The surface this minibinder covers is a set of strands in a dihydrofolate reductase family protein from Actinomycetes, along with the long loop that follows one of them and the helices on either side. In the model, the binder threads its own strand among the target's, follows that loop, and rests its helices on the surrounding surface. Every structure and binding outcome here is computed rather than measured.

The target sequence: MRLSAASAKLLKEEWGNTGALVVGRHLYDMTNAWGGRHPMDVTTVVLTHRPPQDRPVADENFVLVTEGIEAAVAKAQEIAGEKTVVVNGGQMARQCLGAGLLDEIGIELVPVVLGGGTPLFADLGATPAQFDGPTTLVEGTGVTHIRYRVKE

The 72-residue starting binder: RKIMFNVIGLLNGRAPDDIKDPELQRKALRIIVKVFKDMDKEKLKGFLSDRLAAADAYELIKEVVDEVFEEE

Predicted structure:
Amino acid sequence: MRLSAASAKLLKEEWGNTGALVVGRHLYDMTNAWGGRHPMDVTTVVLTHRPPQDRPVADENFVLVTEGIEAAVAKAQEIAGEKTVVVNGGQMARQCLGAGLLDEIGIELVPVVLGGGTPLFADLGATPAQFDGPTTLVEGTGVTHIRYRVKE
Amino acid sequence: RKIMFNVIGLLNGRAPDDIKDPELQRKALRIIVKVFKDMDKEKLKGFLSDRLAAADAYELIKEVVDEVFEEE
């Protein structure tokens, strides 16, 4: 019921090395902008087709980008410097993968079988995406943390 | 300068954000939340929201986090 020392170490290190987030408009709206500030305390780049009329285009917490996934990721990299950019949401990940922008995937694998759920990677197109690794494999209590490098 | 995507995955190759069977979905989410219960409650809500494949389960995840944390 509690995190193993190995899980806690991995997640703390990854959290500390995250310099910016990229999210789609749907997640931003569904969370109500996390009440104005993402809980990781990093700037969150929001990819949208239309800026909201009642929120600033940029502040310390959010930067809205309307120029597509490449622009959103470039902005996030600018903010993150040498730190990691994390893309959230399956549709955002699919766009990044298709544009050759995604370097790594991570899975927090929980040993549950559910007869439903959202496919982890739906609608990737006609060609299977391939991965090398794992680059990280950490056994926790009730979870396995797996990281794979995108093969390009 | 790495660009990553992370997700909560189940053994059947799916994420836990389909709510078509809410009782089963809630049971699965309780298991997931209990794995990470040592995290700060509000940070855990963010951690899980970041790892949703479709974002549609966010309200349910918040409810389940609140429930599990109230149970001690």
């Amino acid at each position: 019921m509690r995190l193993s020392a190995a899980s806690a170490k991995l997640l703390k290190e990854e959290w500390g090395n995250t310099g910016a987030l990229v999210v789609g408009r749907h997640l931003y709206d569904m969370t109500n902008a996390w009440g104005g500030r993402h809980p990781m305390d990093v700037t969150t780049v929001v990819l949208t087709h239309r800026p909201p009329q009642d929120r600033p285009v940029a502040d310390e917490n959010f930067v809205l980008v309307t120029e597509g996934i490449e622009a959103a990721v470039a902005k996030a990299q600018e903010i993150a410097g040498e730190k990691t950019v994390v893309v959230n949401g399956g549709q955002m990940a699919r766009q990044c993968l298709g544009a050759g922008l995604l370097d790594e995937i991570g899975i927090e694998l929980v040993p549950v079988v559910l007869g439903g759920g959202t496919p982890l990677f739906a609608d990737l197109g006609a060609t299977p995406a391939q991965f090398d690794g794992p680059t990280t494999l950490v056994e926790g209590t009730g979870v396995t943390h797996i990281r794979y490098r995108v093969k390009e | 300068r790495k660009i990553m995507f992370n997700v909560i995955g189940l053994l059947n190759g799916r994420a836990p954000d389909d709510i078509k069977d809410p009782e089963l979905q809630r049971k699965a989410l309780r298991i997931i939340v209990k794995v990470f219960k040592d995290m700060d409650k509000e940070k855990l809500k963010g951690f899980l929201s970041d790892r949703l494949a479709a974002a549609d389960a966010y309200e349910l995840i918040k409810e389940v986090v609140d429930e599990v944390f109230e149970e001690e």

Each variant mutates the incumbent, the best binder so far, and is compared with it. Mutations carry forward only when the variant takes the incumbent's place.

Suppose M4F and L10R are introduced: is binding predicted to drop? Yes, it is. In the binder's strand, F4 trades contact with target T84 for I105, G106 and R147, while R10 still touches target V112 and L114 and adds a hydrogen bond to the G116 backbone. The ring may be too bulky, or the charge ill suited to its greasy neighbours.

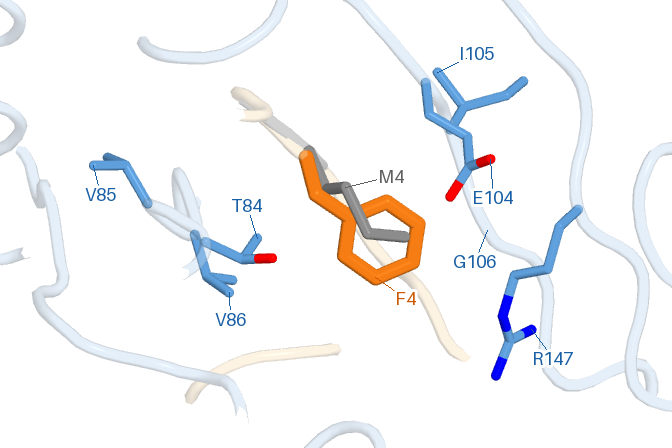
M4F, with the old side chain in gray, the new one in orange, and target residues including T84, E104 and R147 in blue. Throughout, dashed lines are the polar contacts of just the one model drawn; only those that persist from model to model count as bonds in the text.

Is K37M a gain or a loss for predicted binding? Seemingly neither. Lysine and methionine both only graze target M1, so this binder loop position probably contributes little to the interface.

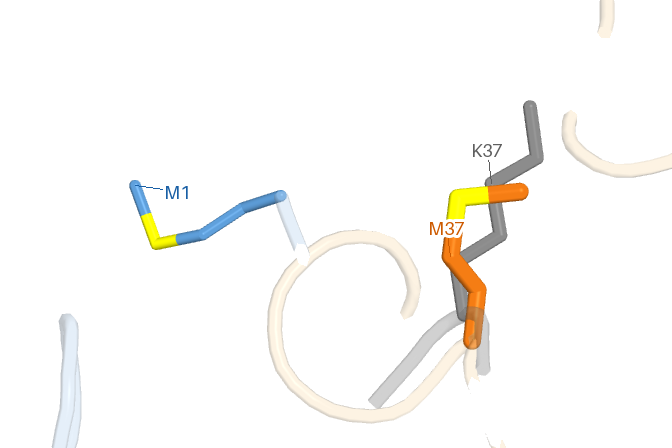
K37M beside target M1.

Do G13Y and F36E improve predicted binding? No, they make it far worse. Binder G13 normally shares a backbone hydrogen bond with target L120, and binder F36 rests on target L3 and L11. The variant cannot be placed reliably, so its contacts are unknown. Losing a flexible loop glycine or putting a charge against leucines could each be responsible.

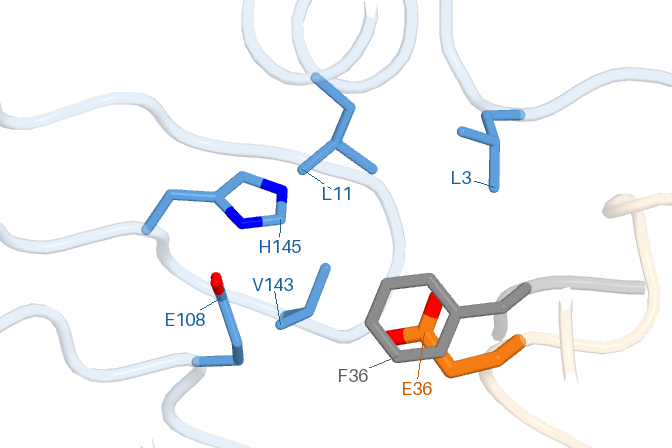
F36E with target L3, L11, E108, V143 and H145.

Is F36H predicted to improve on the incumbent? No, it is a step backward. Histidine loses the contact with target L11 and only brushes L3. This mutation comes alone, so it suggests that the leucine patch prefers a large hydrophobic ring to a smaller, polar one.

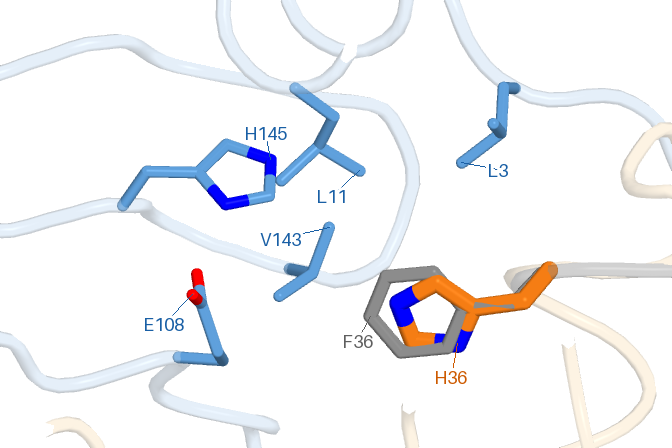
F36H with target L3, L11, E108, V143 and H145.

Would I31M with R51K be a predicted gain or a loss? Neither one. Binder M31 still leans on target V112, and binder K51 keeps the salt bridge to target E108. Both helix positions retain their basic chemistry, which is probably why little changes.

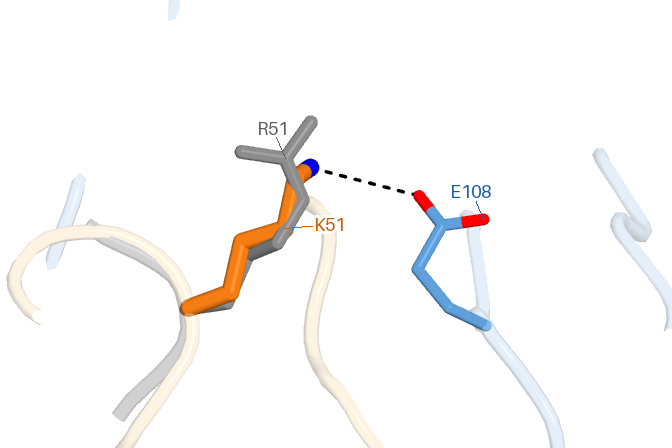
R51K beside target E108.

If L11T and I32P go in, is binding expected to fall? Yes. Binder L11 nestles against target L109, P111, V112 and V113; threonine hydrogen-bonds to the backbone there but gives up that packing. Binder P32 loses isoleucine's contact with target V110 and may also distort the first helix. Either mutation could explain the decline.

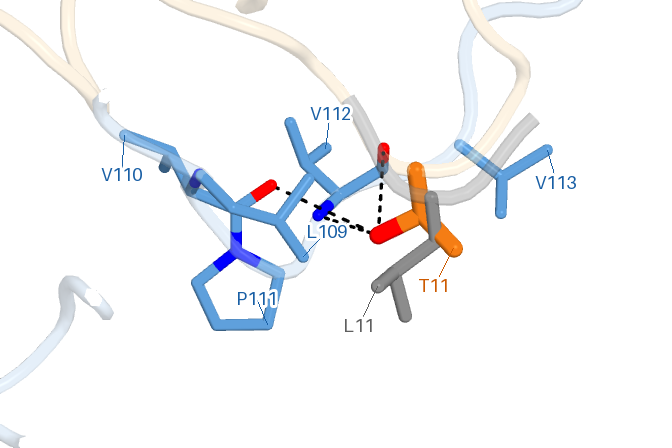
L11T along the target stretch from L109 to V113.

Does the R14F and K43E variant look like a gain or a loss? In the prediction, a loss. Binder F14 still lies along target G116 to P119 but cannot make arginine's hydrogen bond to the G117 backbone. Binder E43 stays against target W15. The missing bond is a plausible cause, though the charge reversal at 43 clouds the picture.

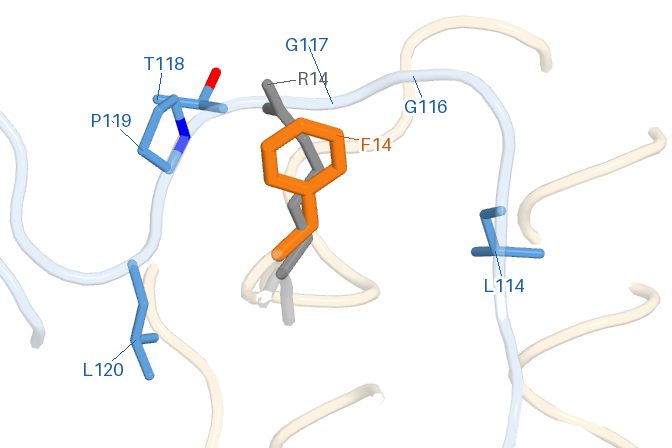
R14F with target loop residues including G116, G117, T118 and P119.

Does I8R improve modelled binding? No, it makes it much worse. Isoleucine, in the binder's strand, sits against target E108, whereas arginine only skims E108 and L120 and forms no salt bridge. Binder I3 also loses contact with target L101 and L102, hinting that the long, charged side chain unsettles the strand well beyond its own position.

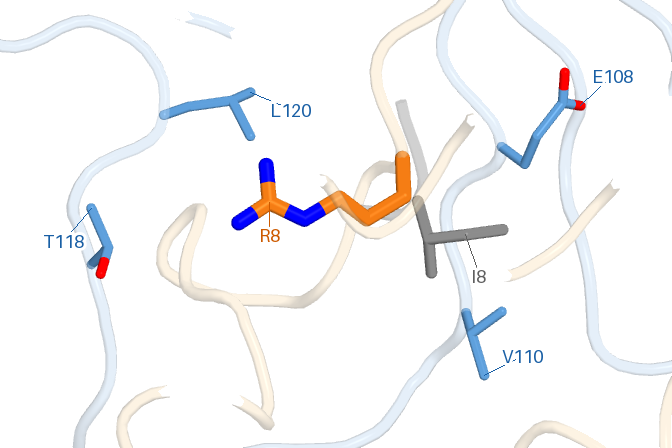
I8R with target E108, V110, T118 and L120.

Are R14Y and S49V predicted to beat the incumbent? No, they fall behind it. Like phenylalanine, binder Y14 covers the target loop without the hydrogen bond to G117. Binder V49, lacking serine's hydroxyl, loses a hydrogen bond to target W34. Both aromatic replacements for R14 thus accompany a setback, but neither is tested alone.

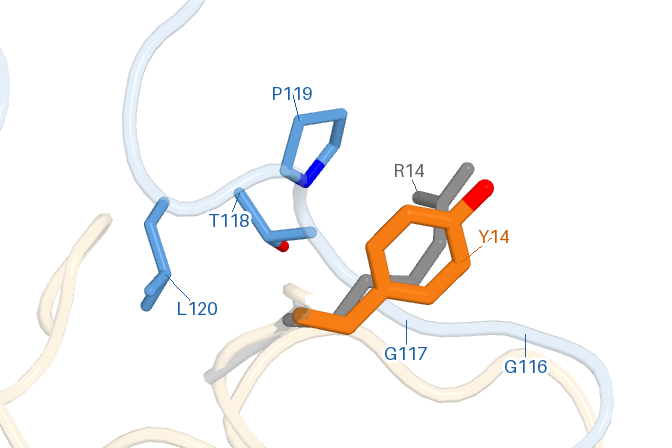
R14Y along the target loop from G116 to L120.

Would G13P with L52V be a gain or a loss for computed binding? A large loss. The incumbent's G13 bonds to the backbone of target L120, and its L52 hardly reaches target G89 and G90; the variant yields no trustworthy arrangement to compare. Proline is rigid and has no backbone NH, and a second collapse involving G13 suggests that the loop needs its glycine.

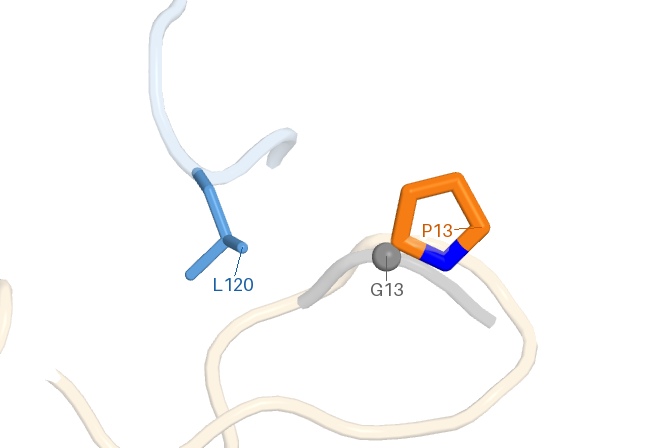
G13P beside target L120.

Assume K43Q is introduced: is binding predicted to weaken? No, it stays about level. Glutamine rests on target W15 just as lysine does, so the positive charge seems dispensable at this spot on the binder's second helix.

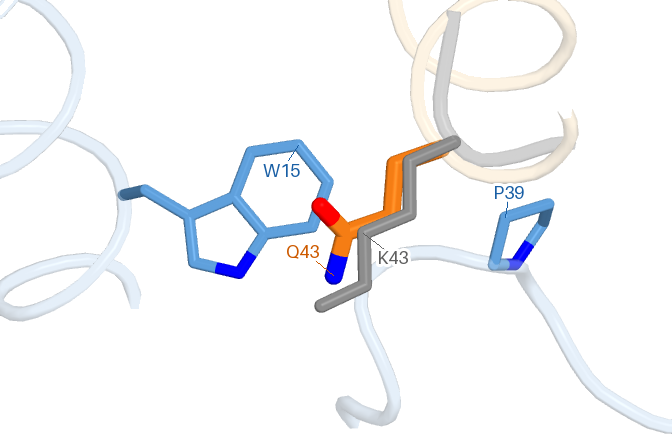
K43Q with target W15 and P39.

Is K43D, then, a predicted gain or a loss? Seemingly a wash. Even a short, negative side chain keeps the contact with target W15. This tolerance makes R14F the likelier culprit in the earlier pairing with K43E.

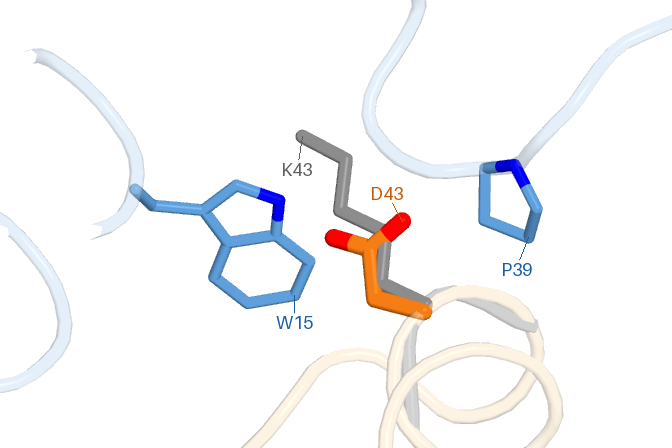
K43D with target W15 and P39.

Does L11I improve predicted binding? Yes, and this variant becomes the incumbent. Binder I11 keeps the packing against target L109, P111 and V113. It loses the packing on target V112 but retains the backbone hydrogen bond there and adds another with V110. Isoleucine's branched shape may favor an extended backbone while supplying the hydrophobic surface that threonine lacks.

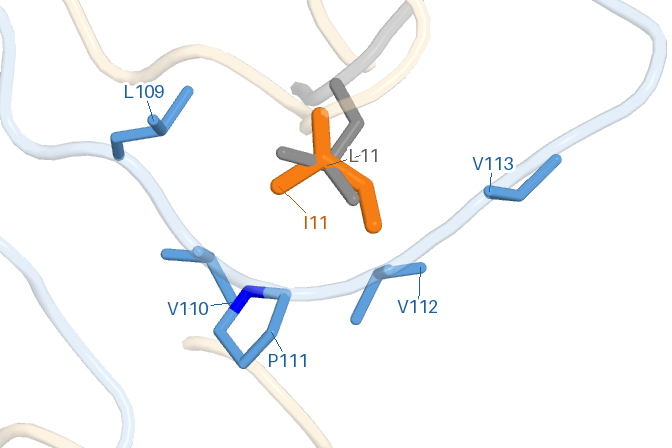
L11I along the target stretch from L109 to V113.

Is the A15V and A55P variant predicted to improve on this new incumbent? No, it is a step back. Binder V15 keeps its backbone bond with target T118 and adds packing on T118 and L120, while binder P55 touches target H26 as well as L27. Binder V7 loses target I107, but the contacts do not clearly explain the result.

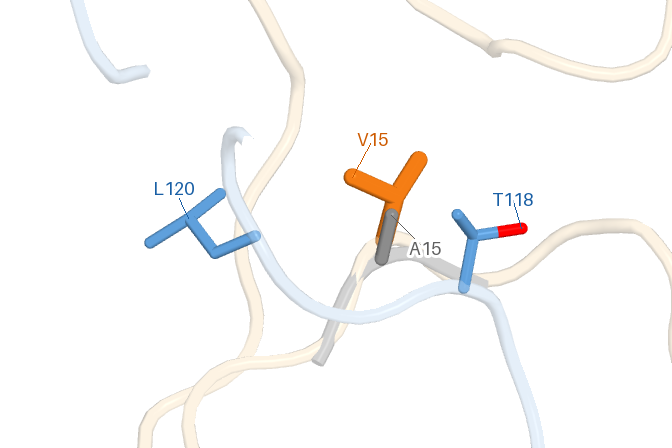
A15V with target T118 and L120.

Would F5I with M39L be a gain or a loss in the model? A loss. Binder F5 fills a pocket lined by target G89, G90, A93, F121 and L124; isoleucine keeps only A93 of these and meets V87 and I105 instead. Next door, binder N6 loses its hydrogen bond to target G106. Binder L39 retains target W15 and adds L3, so the missing ring is the likelier cause.

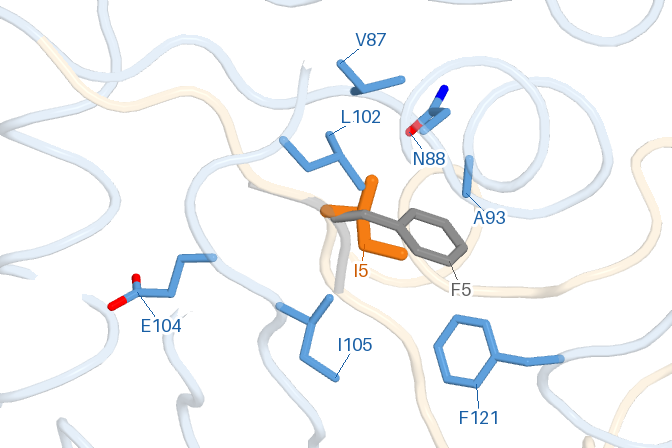
F5I with target residues including V87, A93, I105 and F121.

Suppose F5E and G46F are made together: is binding predicted to drop? Yes. Binder E5 keeps its backbone bonds but packs only against target A93, and binder N6 again loses its bond to target G106. Binder F46 gains packing on target W34 and P39, where glycine made little contact. A charge in the ring's nonpolar pocket is probably costly, though F46 may share the blame.

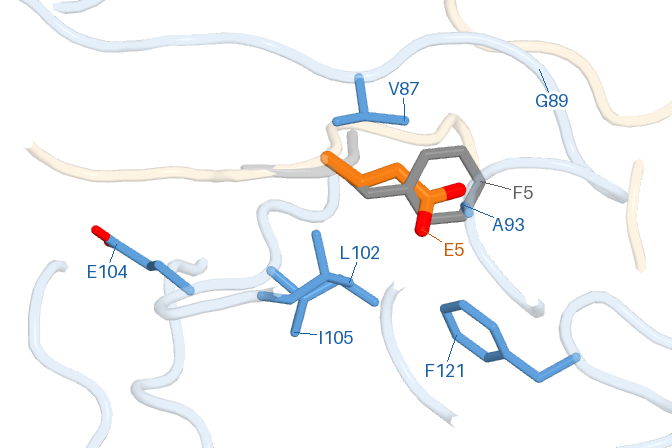
F5E with target residues including G89, A93, L102 and F121.

Do L10F and D17N improve computed binding? Yes, and both join L11I in the incumbent. Binder F10 keeps leucine's contacts with target V112 and L114 and extends to V110. Binder N17 rests against target T118, where aspartate made a backbone hydrogen bond. Fuller coverage of a hydrophobic patch is an appealing explanation, but the credit belongs to the pair.

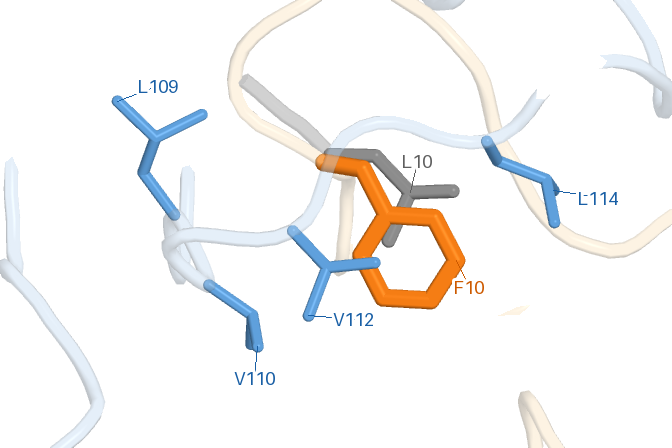
L10F with target L109, V110, V112 and L114.

Are G9W and V35W predicted to improve on the incumbent? No, they are a long step backward. Binder W9 keeps glycine's backbone bonds with target E108 and V110 and adds contact with I107. Binder W35 spreads beyond target G142 and V143 to M1, V110, P111 and T141. Meanwhile, binder F5 loses target G89 and G90, and binder N6 its bond to target G106, so the added bulk may push the strand out of its seat.

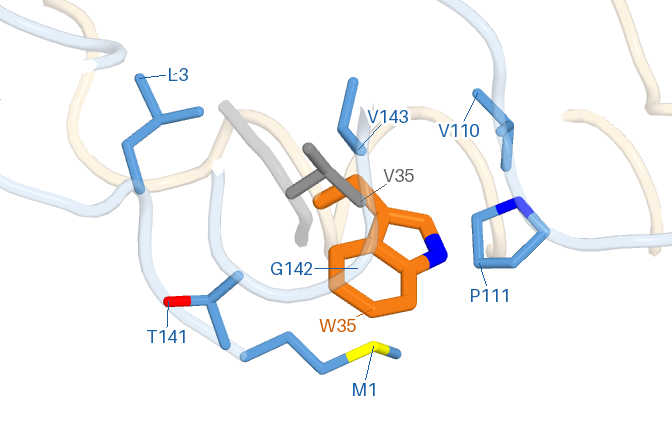
V35W with target residues including M1, V110, P111, G142 and V143.

The best design overall carries L10F, L11I and D17N. It is predicted to bind far better than the starting design, and its interface is modelled with confidence.

Its sequence: RKIMFNVIGFINGRAPNDIKDPELQRKALRIIVKVFKDMDKEKLKGFLSDRLAAADAYELIKEVVDEVFEEE

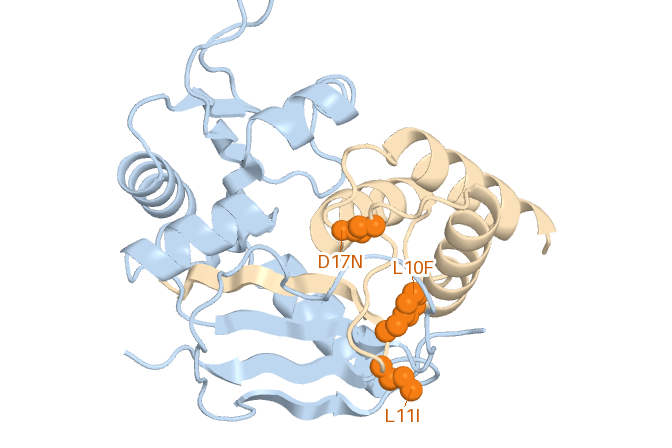
The final complex, with the target in pale blue, the binder in pale orange, and the side chains changed by L10F, L11I and D17N as orange spheres.

For this target, the predictions favor a binder strand whose backbone pairs with target V85 to V87 and D103 to V112, backed by well-fitted hydrophobic side chains. The clearest evidence, from single mutations, supports isoleucine at binder positions 8 and 11 and phenylalanine at 36, against target L3 and L11. Paired mutations more tentatively support methionine at binder position 4, phenylalanine at 5, phenylalanine at 10 alongside asparagine at 17, glycine at 13, and an arginine at 14 that can bond to the target loop. Binder positions 37 and 43 tolerate changes in charge, and 31 and 51 accept conservative swaps.

The predictions disfavor charged or polar side chains in place of the hydrophobic anchors, proline at binder position 13 or in the first helix, and tryptophans at 9 and 35 together. Several variants touch more of the target at the mutated site and still fare worse, so extra contact seems worthwhile only when the strand and loop stay properly seated.